# An antibody Fv against a Moranbacteria endonuclease, replacement by replacement

The surface covered by this antibody Fv was a beta strand and the helices on either side of it, on an endonuclease from Candidatus Moranbacteria (the sequence may represent a single domain). It presented a mixture of acidic, polar and hydrophobic side chains. Every complex described here was modelled, and every binding outcome was a prediction rather than a measurement.

Target sequence: MITVYALYDRISEQIYVGMTNDLERRISEHKRGQSFYTKRFKDFHLIYSEEFANYVDGRKKEKSLKNASGKEFLRGLIKQAGVV

Starting design: VH: QVQLQQSDAELVKPGASVKISCKASGYVFIFYMMHWVKQKPEQGLEWIGYILPANGNTKYNEKFKGKATLTADKSSSTAYMQLNSLTSEDSAVYFCKMFLSKYWGQGTTLTVSS VL: DIVMTQSQKFMSTSLGNRVSVTCKASQNVGSRVAWFQQKPGQSPKTLIYSASNRYSGVPDRFTGSGSGTDFTLTINNVQSEDLAEYFCQQSNYSPRTFGGGTKLEIK

The two are predicted to dock like this:
Amino acid sequence: MITVYALYDRISEQIYVGMTNDLERRISEHKRGQSFYTKRFKDFHLIYSEEFANYVDGRKKEKSLKNASGKEFLRGLIKQAGVV
Amino acid sequence: QVQLQQSDAELVKPGASVKISCKASGYVFIFYMMHWVKQKPEQGLEWIGYILPANGNTKYNEKFKGKATLTADKSSSTAYMQLNSLTSEDSAVYFCKMFLSKYWGQGTTLTVSS
Amino acid sequence: DIVMTQSQKFMSTSLGNRVSVTCKASQNVGSRVAWFQQKPGQSPKTLIYSASNRYSGVPDRFTGSGSGTDFTLTINNVQSEDLAEYFCQQSNYSPRTFGGGTKLEIK
């Protein structure tokens, strides 16, 4: 199983999109500052999570969330969640 | 210190519905999945599904689609599970569980009795 | 659905001993196995995630190991408060599935 997820840092207002075979381990690594891109995130939260049976479908979704329209979609979710 | 406080035990008749609550405190509710688990005496544990309160996304065990409906109220930091069309097979203890946490709710006992 | 088999339903041991609870998956689940402890009359508590990672506050005498299909929860220096039922769970495939449990008794 592959999980595609997104983190939002309330301080930098940046979004990270990732893909993992183990969401629990990966989020723990992010919290410990063990990820290059997110090590500077000071107040980040999980705003998106979707599970896929295989790598190919997960990779398609990850790519779609990393492009401009995908980031706009994620910004919409942040507004709906009331995160500021 | 994370706390998950579930609603009180329910005694209901077959065919009824029940809504079990799980009130969260000690963390930012909307950013963590809430899982629900069924435990029957002598039969073990079954995963029902989860909800991500930030956006309302749910995932269900196919066995529980149509039986269980997961919702969340962001303003009260409370997750809900509604169980419909109750039968004696639904008699169990139900737990909520926070994603990536050692903490579970205290459990809600549901008894379906004619 | 993935079947998680805990072949020993009951185990007995003495204080201070080392005990191993085993769990076998019907398919390769990678390292996506968690271990839970349920003491009599209580709700479960998660001990281990991702096969080997302890949650904060879980004593280091609890260790998880394994990957693929074979997983082990090892309890070193067993204490009286370890009297409980232990469950494994895989989360690599939907639906997430639990083992049948292993009841640990202290002689």
């Amino acid at each position: 199983m592959i999980t595609v997820y997104a983190l939002y840092d309330r301080i930098s207002e940046q979004i990270y999109v990732g893909m993992t075979n183990d969401l629990e381990r990966r989020i723990s690594e992010h919290k410990r500052g063990q990820s290059f891109y997110t090590k500077r995130f000071k107040d980040f939260h999980l705003i998106y999570s979707e599970e896929f049976a295989n790598y190919v479908d997960g990779r398609k979704k990850e790519k779609s969330l990393k492009n401009a329209s995908g980031k706009e979609f994620l910004r919409g979710l942040i507004k709906q969640a009331g995160v500021v | 210190q994370v706390q998950l406080q579930q609603s009180d035990a329910e005694l209901v008749k077959p065919g009824a519905s029940v809504k079990i609550s799980c009130k969260a405190s000690g963390y930012v509710f909307i950013f963590y999945m809430m899982h629900w688990v069924k435990q029957k005496p002598e039969q073990g544990l079954e995963w029902i599904g989860y909800i991500l309160p930030a956006n309302g996304n749910t995932k269900y065990n196919e066995k529980f689609k149509g039986k269980a409906t997961l919702t969340a109220d962001k303003s009260s930091s409370t997750a809900y599970m509604q169980l419909n069309s109750l039968t004696s097979e639904d008699s169990a203890v139900y737990f909520c569980k926070m994603f990536l946490s050692k903490y579970w709710g205290q459990g809600t006992t549901l008894t379906v009795s004619s | 659905d993935i079947v998680m088999t805990q072949s020993q339903k009951f185990m007995s041991t003495s204080l201070g001993n080392r005990v191993s609870v085993t769990c076998k998956a019907s398919q390769n689940v990678g390292s996506r196995v968690a271990w839970f402890q349920q003491k009599p009359g209580q709700s479960p508590k998660t001990l281990i995630y991702s096969a080997s990672n302890r949650y904060s506050g879980v004593p280091d005498r609890f260790t998880g190991s394994g990957s693929g299909t074979d997983f082990t929860l090892t309890i070193n220096n067993v204490q009286s408060e370890d009297l409980a039922e232990y469950f494994c769970q895989q989360s690599n495939y939907s639906p997430r599935t639990f083992g049948g449990g292993t009841k640990l008794e202290i002689k």

Binder residues carry H: for the heavy chain or L: for the light chain, and target residues have no prefix. Numbering is sequential along each chain and follows no antibody scheme.

In the starting model, H:Phe31 of CDR-H1 rested against His45, Leu46, Ile47 and Val83, while CDR-H2 met Tyr48, Glu51 and Leu77. CDR-H3 lay on the helix bearing Leu23 and Glu24, and the light chain reached the acidic Asp22, Glu24 and Glu51. Each variant was built on and compared with the current lead, the best design up to that point.

## 1. L:R96F

The replacement L:R96F made predicted binding much weaker. L:Arg96, in CDR-L3, had formed a salt bridge with Glu51, which an uncharged phenylalanine ring cannot do. Losing that charge pair was a plausible cause, although the variant could not be placed reliably enough to read its contacts. The starting design remained the current lead.

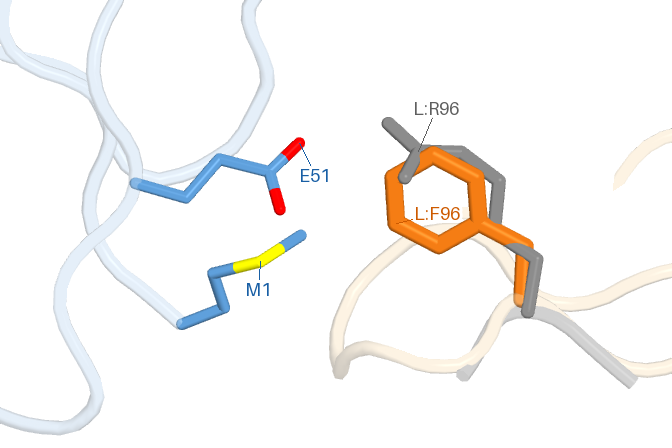
L:R96F overlaid on the earlier pose near Met1 and Glu51, with the old side chain gray, the new one orange and target residues blue. Throughout, dashed lines are the polar contacts of just the one model drawn; the text follows the consensus of the predictions, so the two can differ.

## 2. H:F31M

With H:F31M, computed binding stayed about level. Methionine still lay against His45 and Leu46 but lacked the ring's contacts with Ile47 and Val83. A flexible hydrophobic side chain apparently served this patch about as well as an aromatic one. The current lead kept phenylalanine.

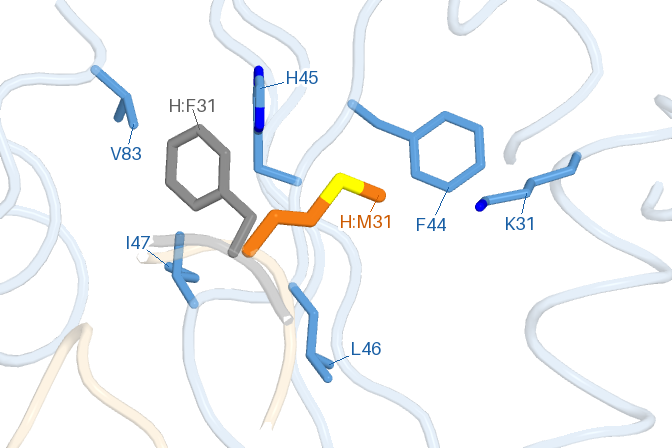
H:F31M beside His45, Leu46, Ile47 and Val83.

## 3. H:M33Y

By the model, H:M33Y was about as likely to bind as the current lead. H:Met33, in CDR-H1, had only grazed Leu23 and Ser49. Tyrosine leaned on Ser49 and hydrogen-bonded to its backbone, but H:Leu52 lost contact with Tyr48. Gain and loss may have cancelled, and the variant was set aside.

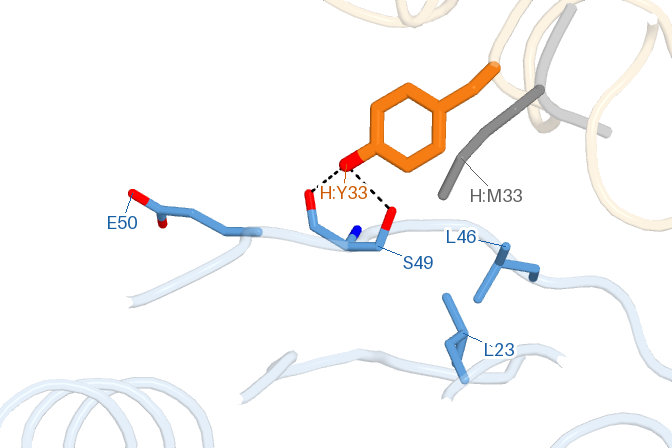
H:M33Y with Leu23, Leu46, Ser49 and Glu50.

## 4. L:S50H

L:S50H was computed to be roughly neutral. Histidine preserved the hydrogen bond from this CDR-L2 position to Asp22 and added packing against Asp22 and Arg25. The binder also shifted, gaining heavy-chain contacts with Leu46, Glu51 and Leu77 while giving up others with His45, Glu24 and Ile27. This looked like an even trade, and serine stayed.

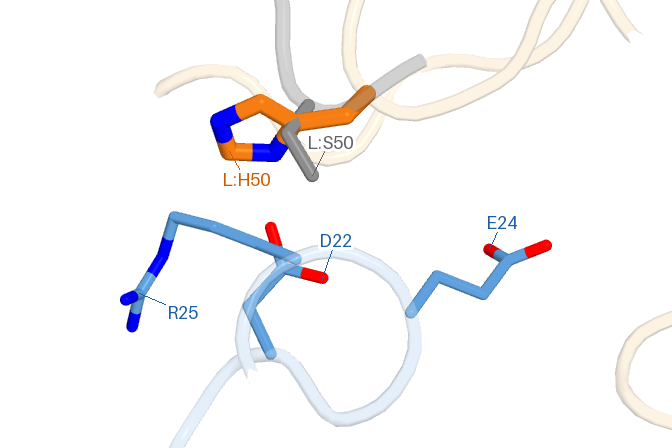
L:S50H next to Asp22, Glu24 and Arg25.

## 5. L:S91M

Predicted binding hardly moved with L:S91M. Serine at this CDR-L3 position had only brushed Met1 and Glu24, and the longer methionine did no more. It was not carried forward.

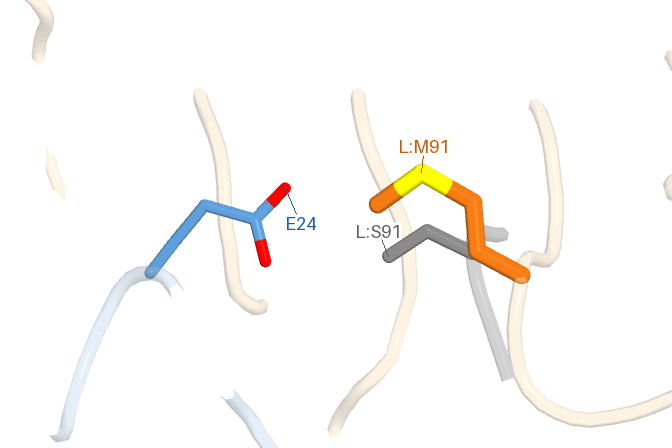
L:S91M near Glu24.

## 6. H:F31H/L:S50T

The pair H:F31H/L:S50T sent computed binding sharply down and was dropped. The model found no dependable placement, so the new contacts were unknown. The more polar histidine may have suited the hydrophobic Leu46, Ile47 and Val83 poorly, or threonine's extra methyl group may have disturbed the hydrogen bond to Asp22. Each position had tolerated a different replacement, and the blame could not be assigned to either one.

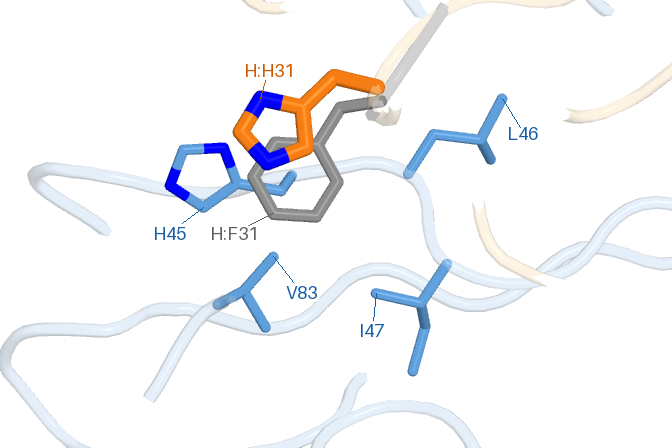
The H:F31H replacement with His45, Leu46, Ile47 and Val83.

## 7. H:M33Q

Predicted binding was stronger with H:M33Q, which became the current lead. Where methionine had made only glancing contact, the glutamine amide hydrogen-bonded to the backbone of Ser49. The pose shifted, bringing H:Ile30 against Gln80, H:Phe31 against Leu77 and H:Tyr32 against Leu46. Meanwhile H:Phe31 left His45, H:Phe99 left Glu24 and H:Leu100 left Ile27.

Tyrosine had also bonded to the Ser49 backbone without benefit, so that bond alone was an incomplete explanation. The slimmer glutamine may have supplied it while letting the neighbouring residues settle more favorably.

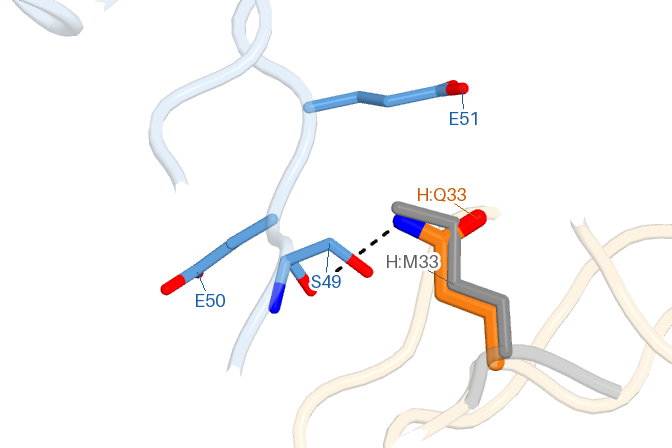
H:M33Q with Ser49, Glu50 and Glu51, the earlier binder overlaid on the new pose.

## 8. H:L52Q/H:N55D

H:L52Q/H:N55D was computed to be favorable, and both CDR-H2 replacements joined the current lead. H:Gln52 kept leucine's packing against Tyr48 and added a hydrogen bond to the Ser49 backbone. H:Asp55 hydrogen-bonded to Tyr48, as asparagine had in the preceding lead, and also pressed against Tyr48 and Phe73. Nearby, H:Ala54 came to rest on Tyr48 and H:Asn57 on Glu50.

The aspartate did put a negative charge close to Glu50, but the closer fit along the strand seemingly outweighed any repulsion. Neither replacement was tried alone, so the credit belonged to the pair.

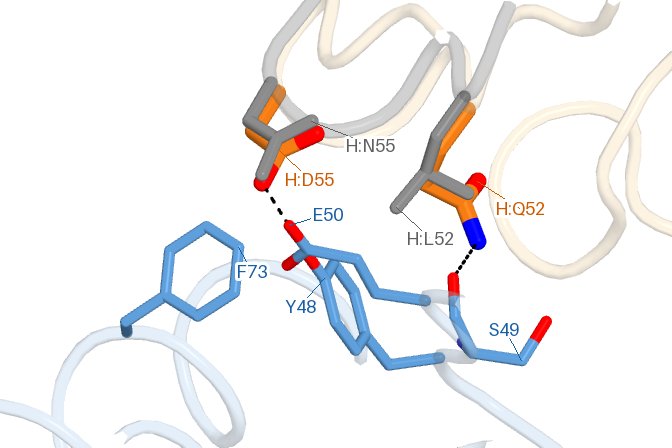
H:L52Q/H:N55D among Tyr48, Ser49, Glu50 and Phe73.

## 9. L:N92S

L:N92S left predicted binding essentially unchanged and was not kept. This CDR-L3 residue hydrogen-bonded to Met1 backbone to backbone, both before and after. Such a bond uses no side-chain atoms, which probably explained the indifference.

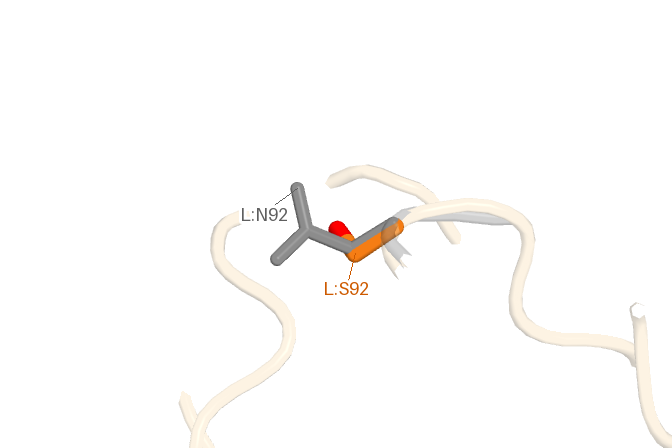
L:N92S, with no target residue near enough to be drawn.

## 10. H:F99Q

Computed binding went up with H:F99Q, making it the current lead. In CDR-H3, phenylalanine had lain against Leu23, whereas glutamine hydrogen-bonded to Ser49. It thus joined H:Gln33 and H:Gln52 around the same strand residue. An amide can both donate and accept hydrogen bonds, and partnering the serine hydroxyl was apparently worth more than the ring's hydrophobic contact.

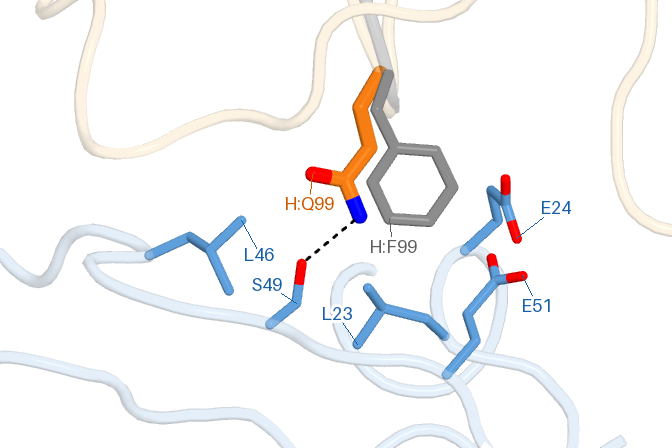
H:F99Q with Leu23, Glu24, Leu46, Ser49 and Glu51.

## 11. L:R96D

The L:R96D variant was far less likely to bind, by the model, and arginine was retained. Aspartate lost the salt bridge to Glu51 and made no lasting contact with the target. A new hydrogen bond from L:Ser50 to the Arg25 backbone did not compensate. Since an aromatic and an acidic replacement had both fared badly, the positive charge opposite Glu51 was probably what mattered.

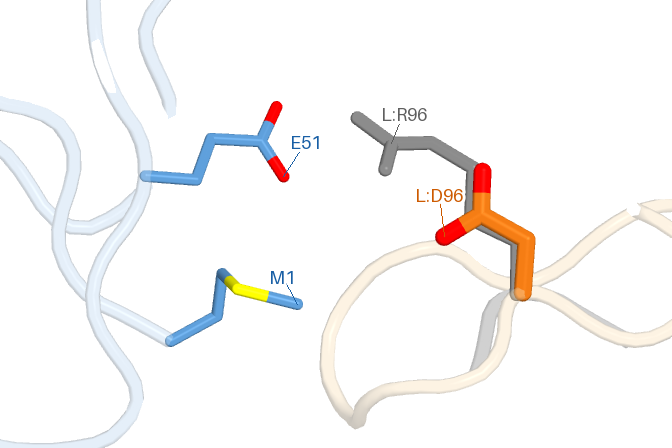
L:R96D near Met1 and Glu51.

## 12. H:K102D

H:K102D made little difference to computed binding and was left out. Neither lysine nor aspartate at this CDR-H3 position touched the target consistently. Unlike the charge reversal at L:Arg96, this one had no salt bridge across the interface to break.

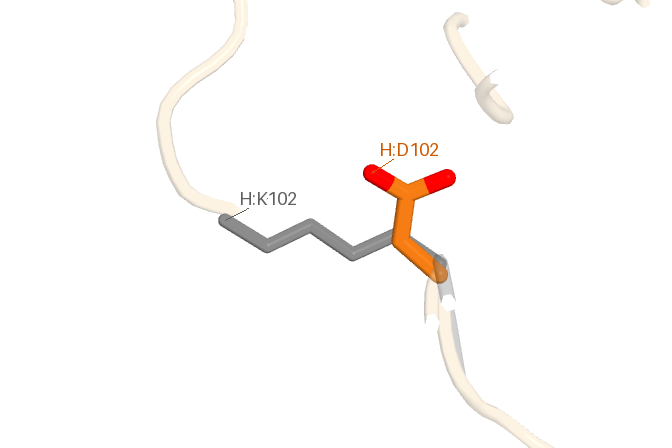
H:K102D, with no target residue within drawing range.

## 13. H:K59N

Predicted binding was about the same after H:K59N. The CDR-H2 lysine had hydrogen-bonded to the Glu51 backbone, while the shorter asparagine scarcely reached that residue. The bond seemed to contribute little, perhaps because water could readily take its place. The current lead kept lysine.

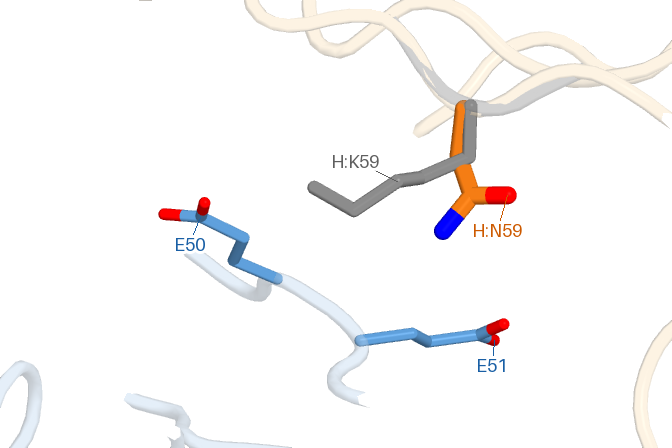
H:K59N beside Glu50 and Glu51.

## 14. H:Y50F/H:L100Y

H:Y50F/H:L100Y was computed to be strongly unfavorable and was discarded. H:Tyr50, in CDR-H2, had rested on Glu51 and hydrogen-bonded to its backbone. Phenylalanine, lacking the hydroxyl, held no stable contact. In CDR-H3, H:Tyr100 kept leucine's contacts with Leu23 and Glu24 and also reached Leu46.

Although H:Ile30 gained contact with Gln80, H:Gln33 lost its hydrogen bonds to Ser49 and H:Gln52 came away from Tyr48. The missing hydroxyl, the added bulk or both may have loosened the hold on the strand.

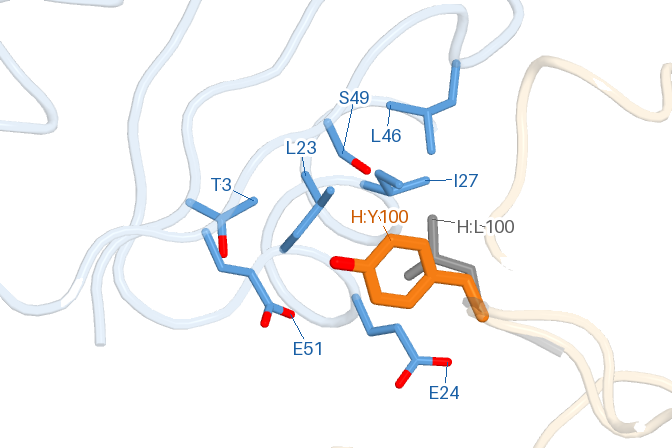
The H:L100Y replacement with surrounding residues including Leu23, Glu24, Leu46 and Ser49.

## 15. H:Q99S/H:L100G

With H:Q99S/H:L100G, predicted binding was far weaker, and the current lead stood. No trustworthy pose emerged, so only the old contacts offered clues. Serine may have been too short to reach Ser49 as glutamine had, while glycine had no side chain to cover Leu23 and Glu24 and could have made CDR-H3 floppier. These effects could not be separated.

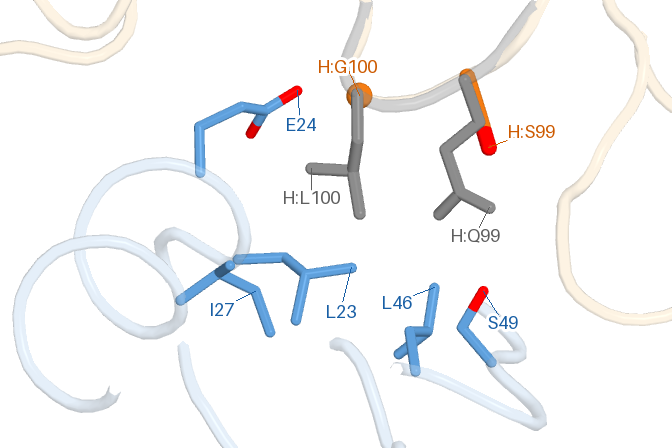
H:Q99S/H:L100G overlaid on the earlier pose, with Leu23, Glu24, Ile27, Leu46 and Ser49.

## The final design and what the target favors

The best design overall was variant 10, carrying H:M33Q/H:L52Q/H:N55D/H:F99Q. Its predicted binding was much stronger than that of the starting design, and its interface was modelled with confidence.

Final design: VH: QVQLQQSDAELVKPGASVKISCKASGYVFIFYQMHWVKQKPEQGLEWIGYIQPADGNTKYNEKFKGKATLTADKSSSTAYMQLNSLTSEDSAVYFCKMQLSKYWGQGTTLTVSS VL: DIVMTQSQKFMSTSLGNRVSVTCKASQNVGSRVAWFQQKPGQSPKTLIYSASNRYSGVPDRFTGSGSGTDFTLTINNVQSEDLAEYFCQQSNYSPRTFGGGTKLEIK

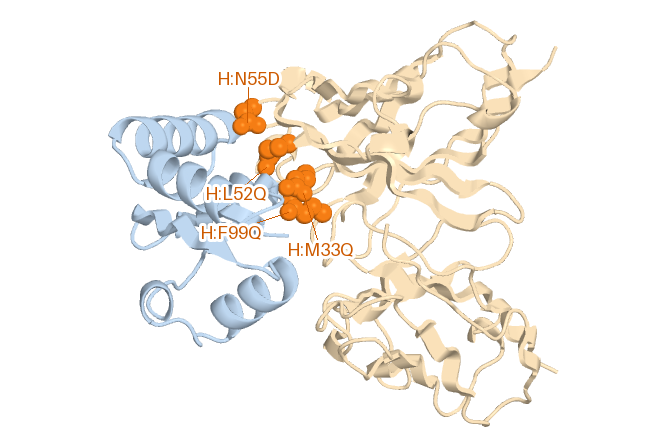
The whole final complex, with the target pale blue, the binder pale orange and the side chains that differ from the start as orange spheres.

The predictions favored polar side chains long enough to hydrogen-bond to the target's strand, especially at Ser49. H:Gln33 bonded to its backbone and side chain, H:Gln52 to its backbone and H:Gln99 to its side chain. On either side, H:Asp55 engaged Tyr48 and H:Tyr50 the backbone of Glu51, though H:Tyr50, H:Gln52 and H:Asp55 were only examined in paired replacements.

Around that centre, the favored design met acidic residues with positive charge. L:Arg96 opposite Glu51 was the clearest requirement, while L:Arg32, never varied, formed salt bridges with Asp22 and Glu24. Hydrophobic side chains covered the flanks, with H:Phe31 on Leu46, Ile47, Leu77, Ala81 and Val83, and H:Leu100 on Leu23 and Glu24.

The predictions argued against removing or reversing the charge of L:Arg96. They also disfavored the paired changes that put histidine in place of H:Phe31 and threonine in place of L:Ser50, stripped the H:Tyr50 hydroxyl while enlarging H:Leu100, or shortened H:Gln99 and H:Leu100 together. The replacements tried at L:Ser91, L:Asn92, H:Lys59 and H:Lys102 mattered little, and every step that raised predicted binding included a glutamine reaching Ser49.